A phenylalanine on a short helical stretch sits at the heart of this site, with prolines on either side and charged residues nearby. The target is a BrnT family toxin from an Anaerolineales bacterium, possibly one domain of the protein, and the binder is a 118-residue nanobody.

Target sequence: MEFEWDEQKAQGNILKHRIHFRQVIPAFFDPFRLEYADPEQSEERIRLIGQVQGRIVFVVYTWRGDAVRIISARKATKDEREKYNAG

Starting nanobody: EVQLQASGGGLVQPGGSLRLSCAASGITVRDYAMSWYRQAPGKQREVVATIISERLITYQDSVEGRFTISRDMAKNTVYLQMNSLKPEDTAVYFCNAISLRRFDENYWGQGTQVTVSS

Backbone model:
Amino acid sequence: MEFEWDEQKAQGNILKHRIHFRQVIPAFFDPFRLEYADPEQSEERIRLIGQVQGRIVFVVYTWRGDAVRIISARKATKDEREKYNAG
Amino acid sequence: EVQLQASGGGLVQPGGSLRLSCAASGITVRDYAMSWYRQAPGKQREVVATIISERLITYQDSVEGRFTISRDMAKNTVYLQMNSLKPEDTAVYFCNAISLRRFDENYWGQGTQVTVSS
């Protein structure tokens, strides 16, 4: 499995959210993750709510062939954590 | 048929150690993200440790530094070495496998009980 991202966006994500895209890779292997389509985008982006080390993150990604391209990552909001825990 | 056989649980005093084993059949552990989860009574199942590759291993904050996940490719087995055990580590421990290819396979093993009590 390959993960990729735009390096400038990854650096911006660190500045904005204090999270490097590499740090959220384990959320993709969370058996309890929630995923749903992002209806506002022309490309098929997927929103993921999952855990890393027990912490809940929100990740936006898209498929690039068999690779995952990470677009953004941040801590989950309270509402997103509630969705995850209800789910 | 895929089977994940977890073993190695037991009763131990605080500060003690246990090693859990998850023997896999029907899959090759190299091709899967292998995780240990635990569930205490009345609580949700929570992640303990995950090994995705030798360069991508994660731990829940409360166990980091005390627990070590590893795997033995020859035995097709994943381990959880648990040191400095605390009463709050008391739980049923489960192993989980998720395919590294597109996340499209998800397997759970039966649990093994760990009890930490004076």

All structures and outcomes here are computed predictions, and none should be taken as a laboratory result. Numbering runs sequentially along each chain, not by an antibody scheme.

That central residue is target Phe29. At the start, the binder surrounds it with Ala33 from CDR1, Ile52 from CDR2, and Ile98, Leu100 and Phe103 from CDR3. Each mutant is made from the running best, initially the starting nanobody, and compared with it.

## Mutant 1

Q: What does T58S/L100V do in CDR2 and CDR3?

A: It scores below the running best. Binder Val100 still meets target Phe29, as leucine did, but Ser58 only grazes target Pro26 and Gln53, where threonine rested. Binder Ile52 also loses Pro26. Looser packing may be the cause, though neither substitution can be singled out.

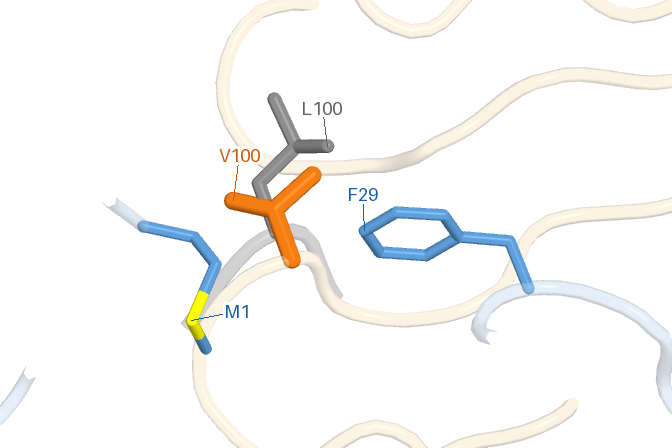
L100V beside target Met1 and Phe29, with the old side chain gray, the new one orange and target residues blue. The close-ups each come from a single predicted structure, whose polar contacts are dashed; the text goes by what most predictions agree on, which may be fewer bonds.

## Mutant 2

Q: How does I52N fare in CDR2?

A: It brings a large predicted loss. Binder Ile52 lies against target Pro26 and Phe29, and with asparagine the complex cannot be placed reliably. A polar amide probably suits those nonpolar rings poorly.

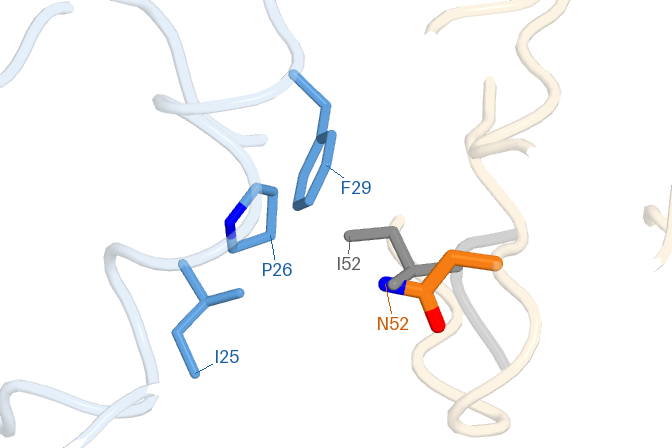
I52N laid onto the earlier pose, with target Ile25, Pro26 and Phe29.

## Mutant 3

Q: What follows from R102V in CDR3?

A: The mutant underperforms badly in silico. Binder Arg102 leans on target Trp63 and forms a salt bridge with Asp66, whereas the valine version yields no dependable arrangement. Valine lacks both the reach and the charge, and either could matter.

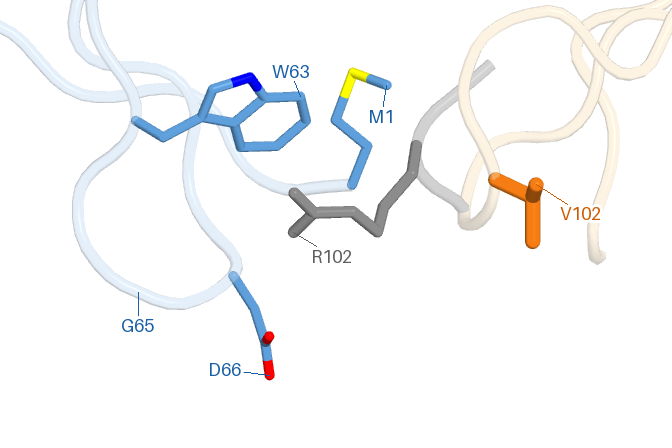
R102V with target Trp63 and Asp66.

## Mutant 4

Q: What is the effect of N106F, further along CDR3?

A: It scores far below the running best. Binder Asn106 only brushes target Pro31, yet phenylalanine leaves the binding mode uncertain. So light a contact explains little, but a bulky ring may crowd the interface or disturb the loop.

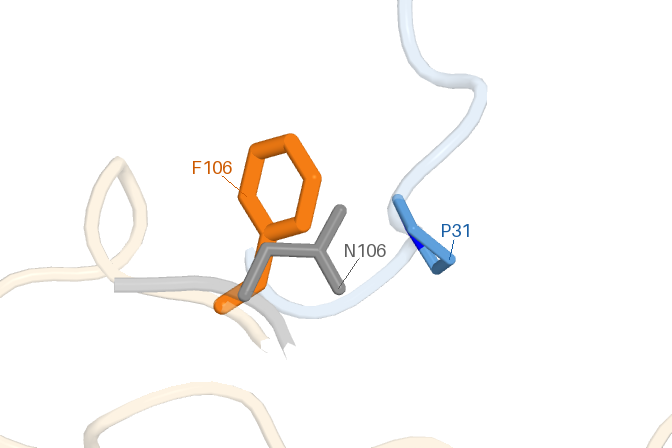
N106F near target Pro31.

## Mutant 5

Q: How does T58N compare in CDR2?

A: The result is a large predicted loss. Binder Asn58 keeps threonine's contact with target Pro26 but gives up Gln53, and binder Ile52 slips off Pro26. The amide may fit awkwardly here, although these modest changes do not account for the size of the drop.

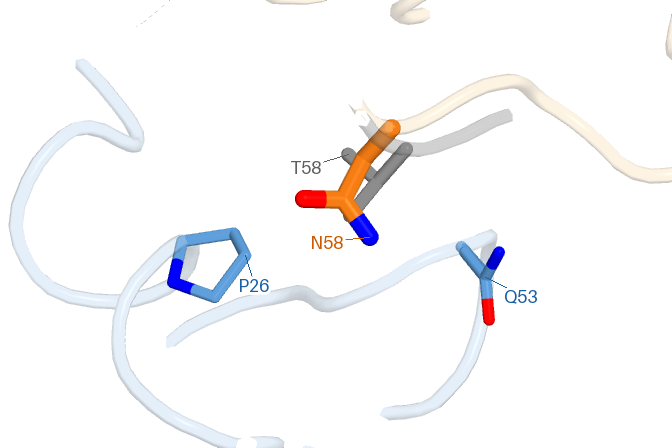
T58N with target Pro26 and Gln53.

## Mutant 6

Q: What happens with T58S/F103R, in CDR2 and CDR3?

A: It outperforms the starting design in silico and becomes the running best. Binder Phe103 sat among target Met1, Phe3, Phe28, Phe29, Trp63 and Val68. Arg103 stays against Met1 and Phe29, while adding a salt bridge to target Glu35 and hydrogen bonds to Tyr61 and the Phe28 backbone. These plausibly outweigh its closeness to the like-charged target Arg33.

Binder Ser58 keeps target Pro26 but not Gln53. Binder Arg55 gains a backbone hydrogen bond to target Arg22, and binder Tyr59 loses one to Gln53. This mutant alone cannot divide the credit between its substitutions.

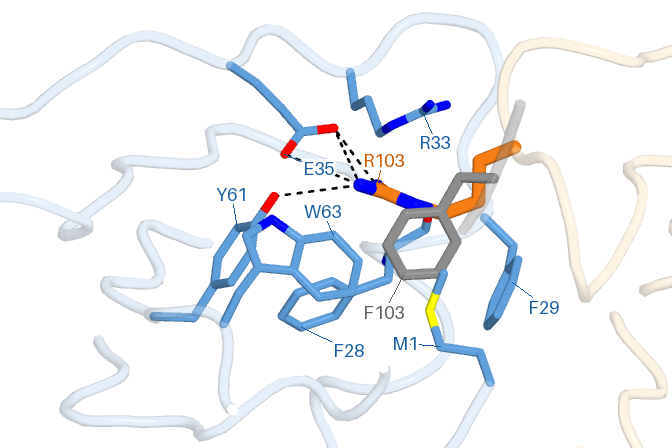
F103R with target Met1, Phe28, Phe29, Arg33, Glu35, Tyr61 and Trp63.

## Mutant 7

Q: Where does I98Y in CDR3 leave the design?

A: It scores far below the running best. Binder Ile98 nestles against target Phe29 and Pro31, and no trustworthy complex emerges with tyrosine. The space probably has too little room for a ring and its hydroxyl.

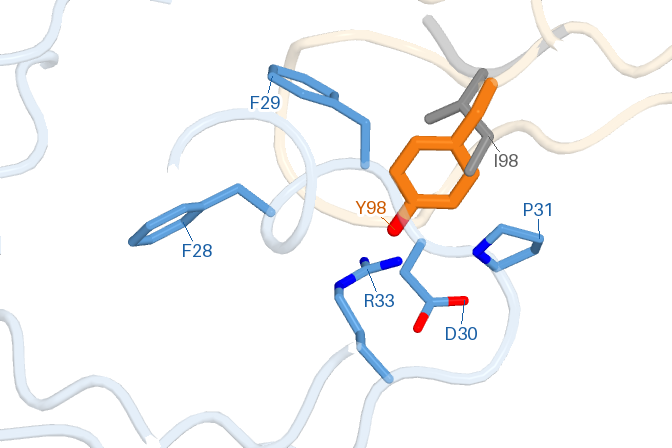
I98Y laid onto the earlier pose, with target Phe29, Asp30 and Pro31.

## Mutant 8

Q: What does N106G do in CDR3?

A: It gives a predicted gain and joins T58S/F103R in the running best. Binder Asn106 skimmed target Pro31, and glycine makes no lasting contact, so the contacts do not explain the gain. Together with N106F, it suggests that this position favors minimal bulk or a more flexible backbone.

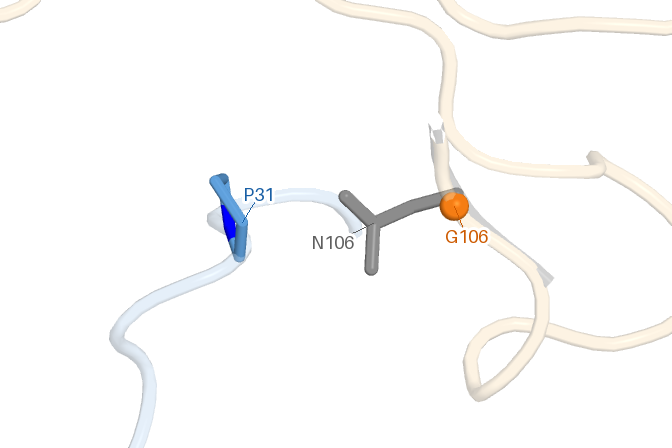
N106G near target Pro31.

## Mutant 9

Q: How does L56I/R103F fare, in CDR2 and CDR3?

A: It underperforms by a wide margin in silico. Binder Leu56 rested on target Ile25, while isoleucine merely grazes Arg22. Phe103 regains the hydrophobic cluster that includes target Phe3, Trp63 and Val68, but forfeits arginine's bonds to Glu35, Tyr61 and the Phe28 backbone.

Binder Arg55 and Ser58 also let go of target Arg22 and Pro26. New contacts from binder Gln44 and Arg45, to target Asn85 and Phe32 respectively, evidently do not compensate. Either substitution could contribute.

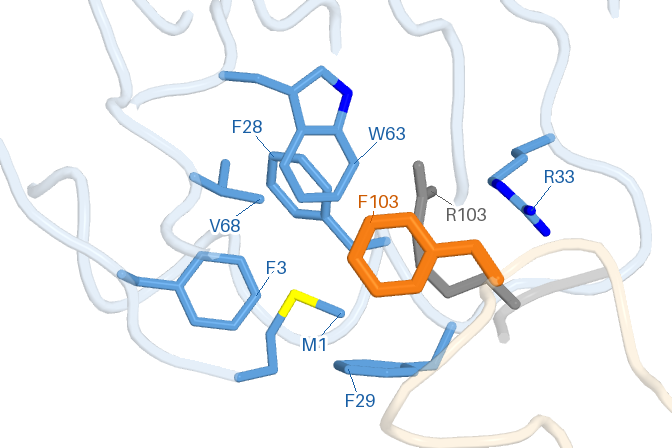
R103F with target Phe3, Phe28, Phe29, Trp63 and Val68.

## Mutant 10

Q: What comes of Y59L in CDR2?

A: It scores about level with the running best and is not carried forward. Tyrosine and leucine alike only brush target Gln53, and binder Gln44 picks up a contact with target Asn85. The side chain at binder position 59 appears to contribute little.

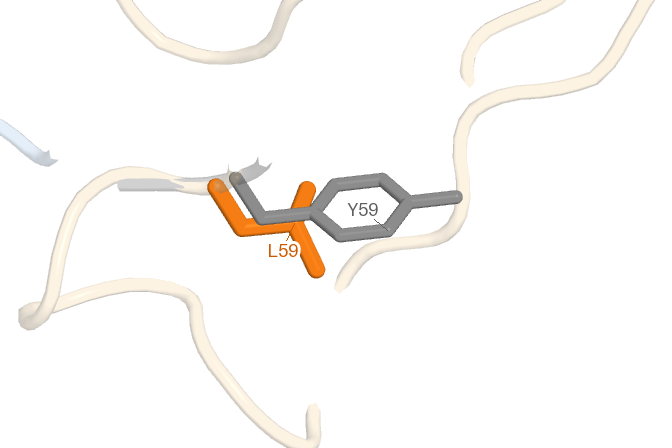
Y59L, with no target residue near enough to be drawn.

## Mutant 11

Q: What does R103F do on its own?

A: It produces a large predicted loss. Binder Phe103 keeps a backbone hydrogen bond to target Arg33 and spreads over the hydrophobic cluster, but the links to Glu35, Tyr61 and the Phe28 backbone vanish. Binder Val47 loses a backbone hydrogen bond to target Gln51, while binder Gln44 gains a bond to the backbone of target Asn85.

This isolates position 103: in this background, arginine is clearly preferred. Its polar bonds appear to be worth more than phenylalanine's wider hydrophobic contact.

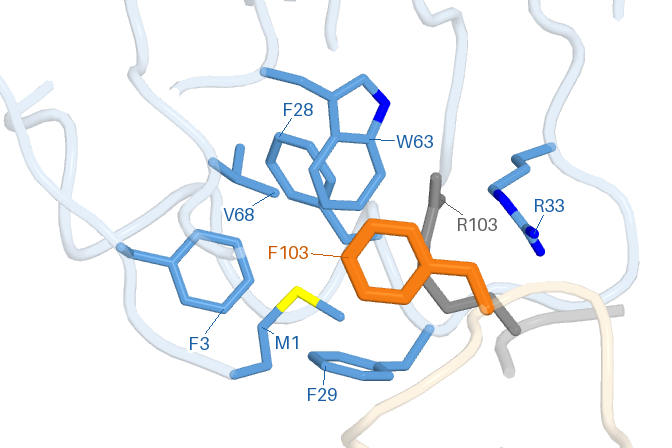
R103F with target Met1, Phe28, Phe29, Arg33 and Trp63.

## Mutant 12

Q: How does R55D/R103F compare, in CDR2 and CDR3?

A: It scores below the running best. Binder Asp55 keeps the backbone hydrogen bond to target Arg22. Phe103 again trades arginine's side-chain bonds for hydrophobic contact, and binder Val47 loses its bond to target Gln51.

The drop is smaller than with R103F alone, perhaps because a negative charge suits the neighborhood of Arg22. No salt bridge appears there, however, and R55D is not tested by itself.

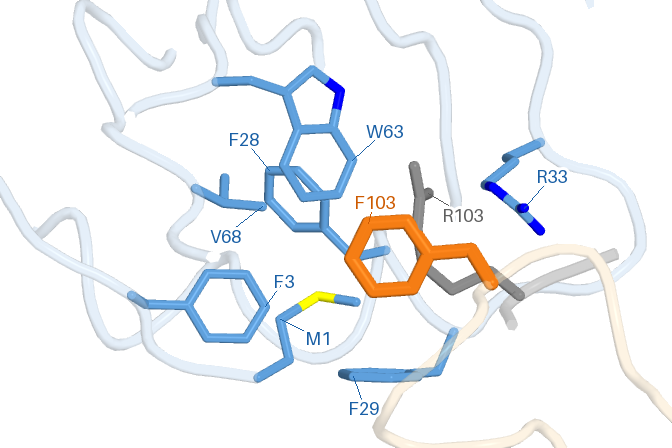
R103F with target Phe28, Phe29, Arg33, Trp63 and Val68.

## Mutant 13

Q: What is the outcome of R103K/D104T in CDR3?

A: A large predicted loss follows, and the complex has no reliable geometry. Lysine keeps the charge of binder Arg103 but lacks the broad guanidinium group that bonds to target Glu35, Tyr61 and the Phe28 backbone. Threonine removes the negative charge of binder Asp104, which lightly touched target Arg33. Either change could be responsible.

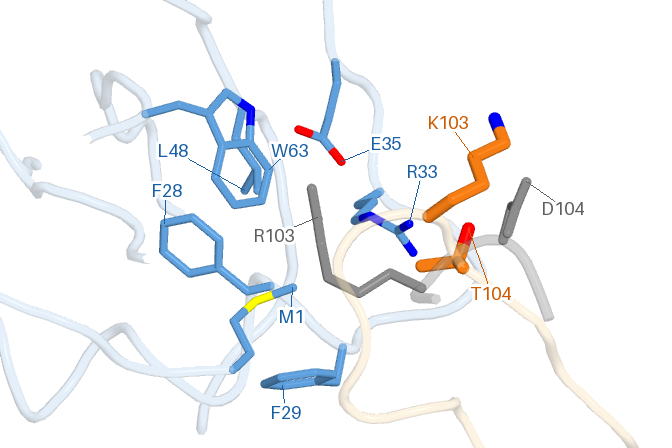
R103K/D104T laid onto the earlier pose, with target Phe28, Phe29, Arg33 and Glu35.

## Mutant 14

Q: What happens with S99M/L100D in CDR3?

A: The pair underperforms heavily in silico, with no convincing placement on the target. Binder Leu100 lay against target Phe29, which Ser99 only skimmed. A carboxylate facing that ring is a plausible liability, but the added bulk of methionine cannot be ruled out.

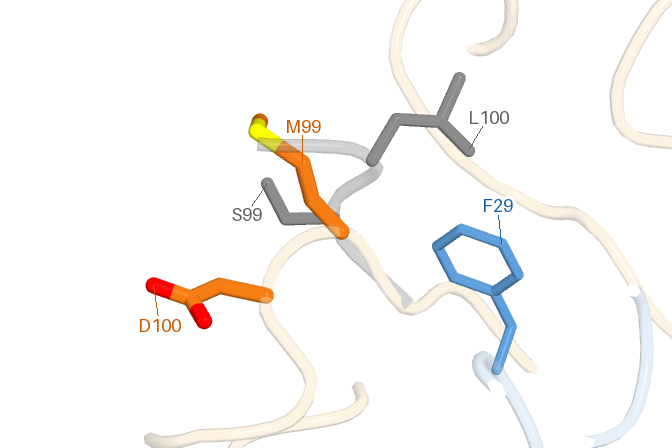
S99M/L100D laid onto the earlier pose, with target Phe29.

## Mutant 15

Q: How does S58T/R103M fare, in CDR2 and CDR3?

A: It scores below the running best. Binder Met103 touches target Met1, Phe28, Phe29 and Trp63, but cannot reproduce arginine's bonds to Glu35 and Tyr61. Binder Thr58 only grazes target Pro26 and Gln53, whereas serine sat against Pro26.

Binder Tyr59 and Asn96 gain contacts with target Gln53 and Pro31, while binder Val47 and Arg55 lose their backbone bonds. The outcome fits a preference for arginine at 103, though S58T may share in it.

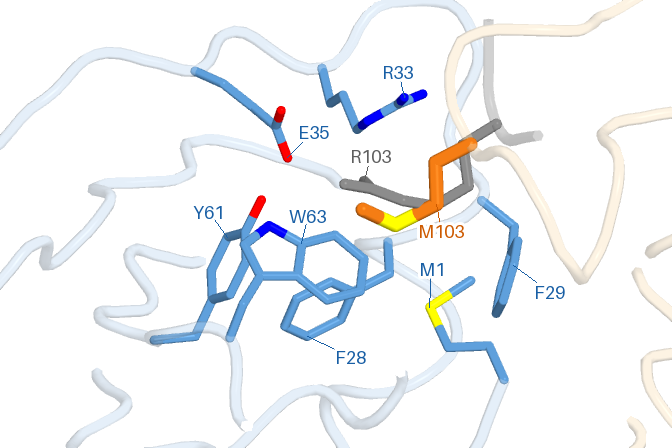
R103M with target Met1, Phe28, Phe29, Glu35, Tyr61 and Trp63.

## Mutant 16

Q: What does A33S/I98L do in CDR1 and CDR3?

A: It brings a large predicted loss. Binder Ala33 and Ile98 both met target Phe29, with Ile98 also reaching Pro31. The mutant is modelled in a different orientation, where Ser33 just brushes target Tyr36 and Leu98 has no stable partner. Added polarity, altered branching or both may spoil the fit around Phe29.

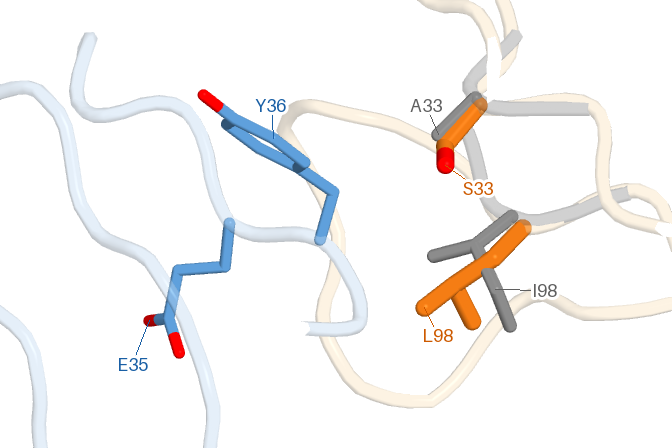
A33S/I98L with the old binder laid onto the new pose, near target Glu35 and Tyr36.

## What the target wants

The best design overall is mutant 8, carrying T58S/F103R/N106G. It scores above the starting nanobody, and its interface is predicted with confidence.

Final nanobody: EVQLQASGGGLVQPGGSLRLSCAASGITVRDYAMSWYRQAPGKQREVVATIISERLISYQDSVEGRFTISRDMAKNTVYLQMNSLKPEDTAVYFCNAISLRRRDEGYWGQGTQVTVSS

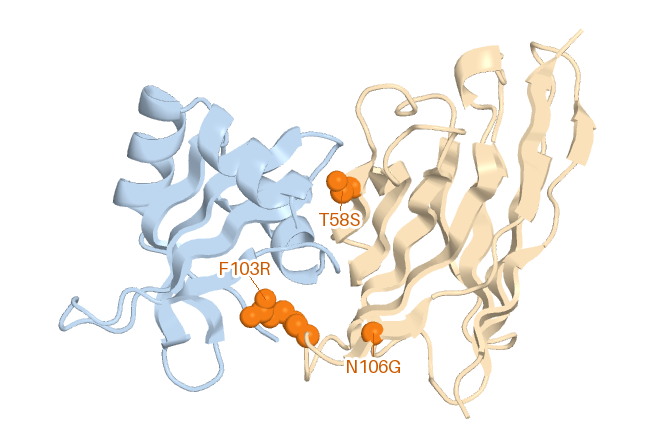
The whole final complex, with the target pale blue, the binder pale orange and side chains that differ from the start as orange spheres.

The predictions favor a snug, nonpolar surround for target Phe29, supplied by binder Ala33, Ile52, Ile98 and Leu100. Binder Leu56 and Ser58 extend the contact to target Ile25 and Pro26. Binder Tyr37 and Trp108 cover target Pro31, and binder Asp61 forms a salt bridge with target Arg55.

At binder position 103 they favor arginine, whose long chain lies along hydrophobic residues while its tip bonds to target Glu35, Tyr61 and the Phe28 backbone. They also favor glycine at 106 and arginine over valine at 102, although Arg102 shows no clear target contact in the final complex. Position 59 tolerates leucine, and the benefit of serine at 58 remains unresolved.

The predictions argue against asparagine at binder positions 52 and 58, tyrosine at 98, and phenylalanine at 103 or 106. Lysine or methionine at 103, and polar or charged residues facing target Phe29 from 33 or 100, also look unpromising, though that evidence comes only from paired substitutions.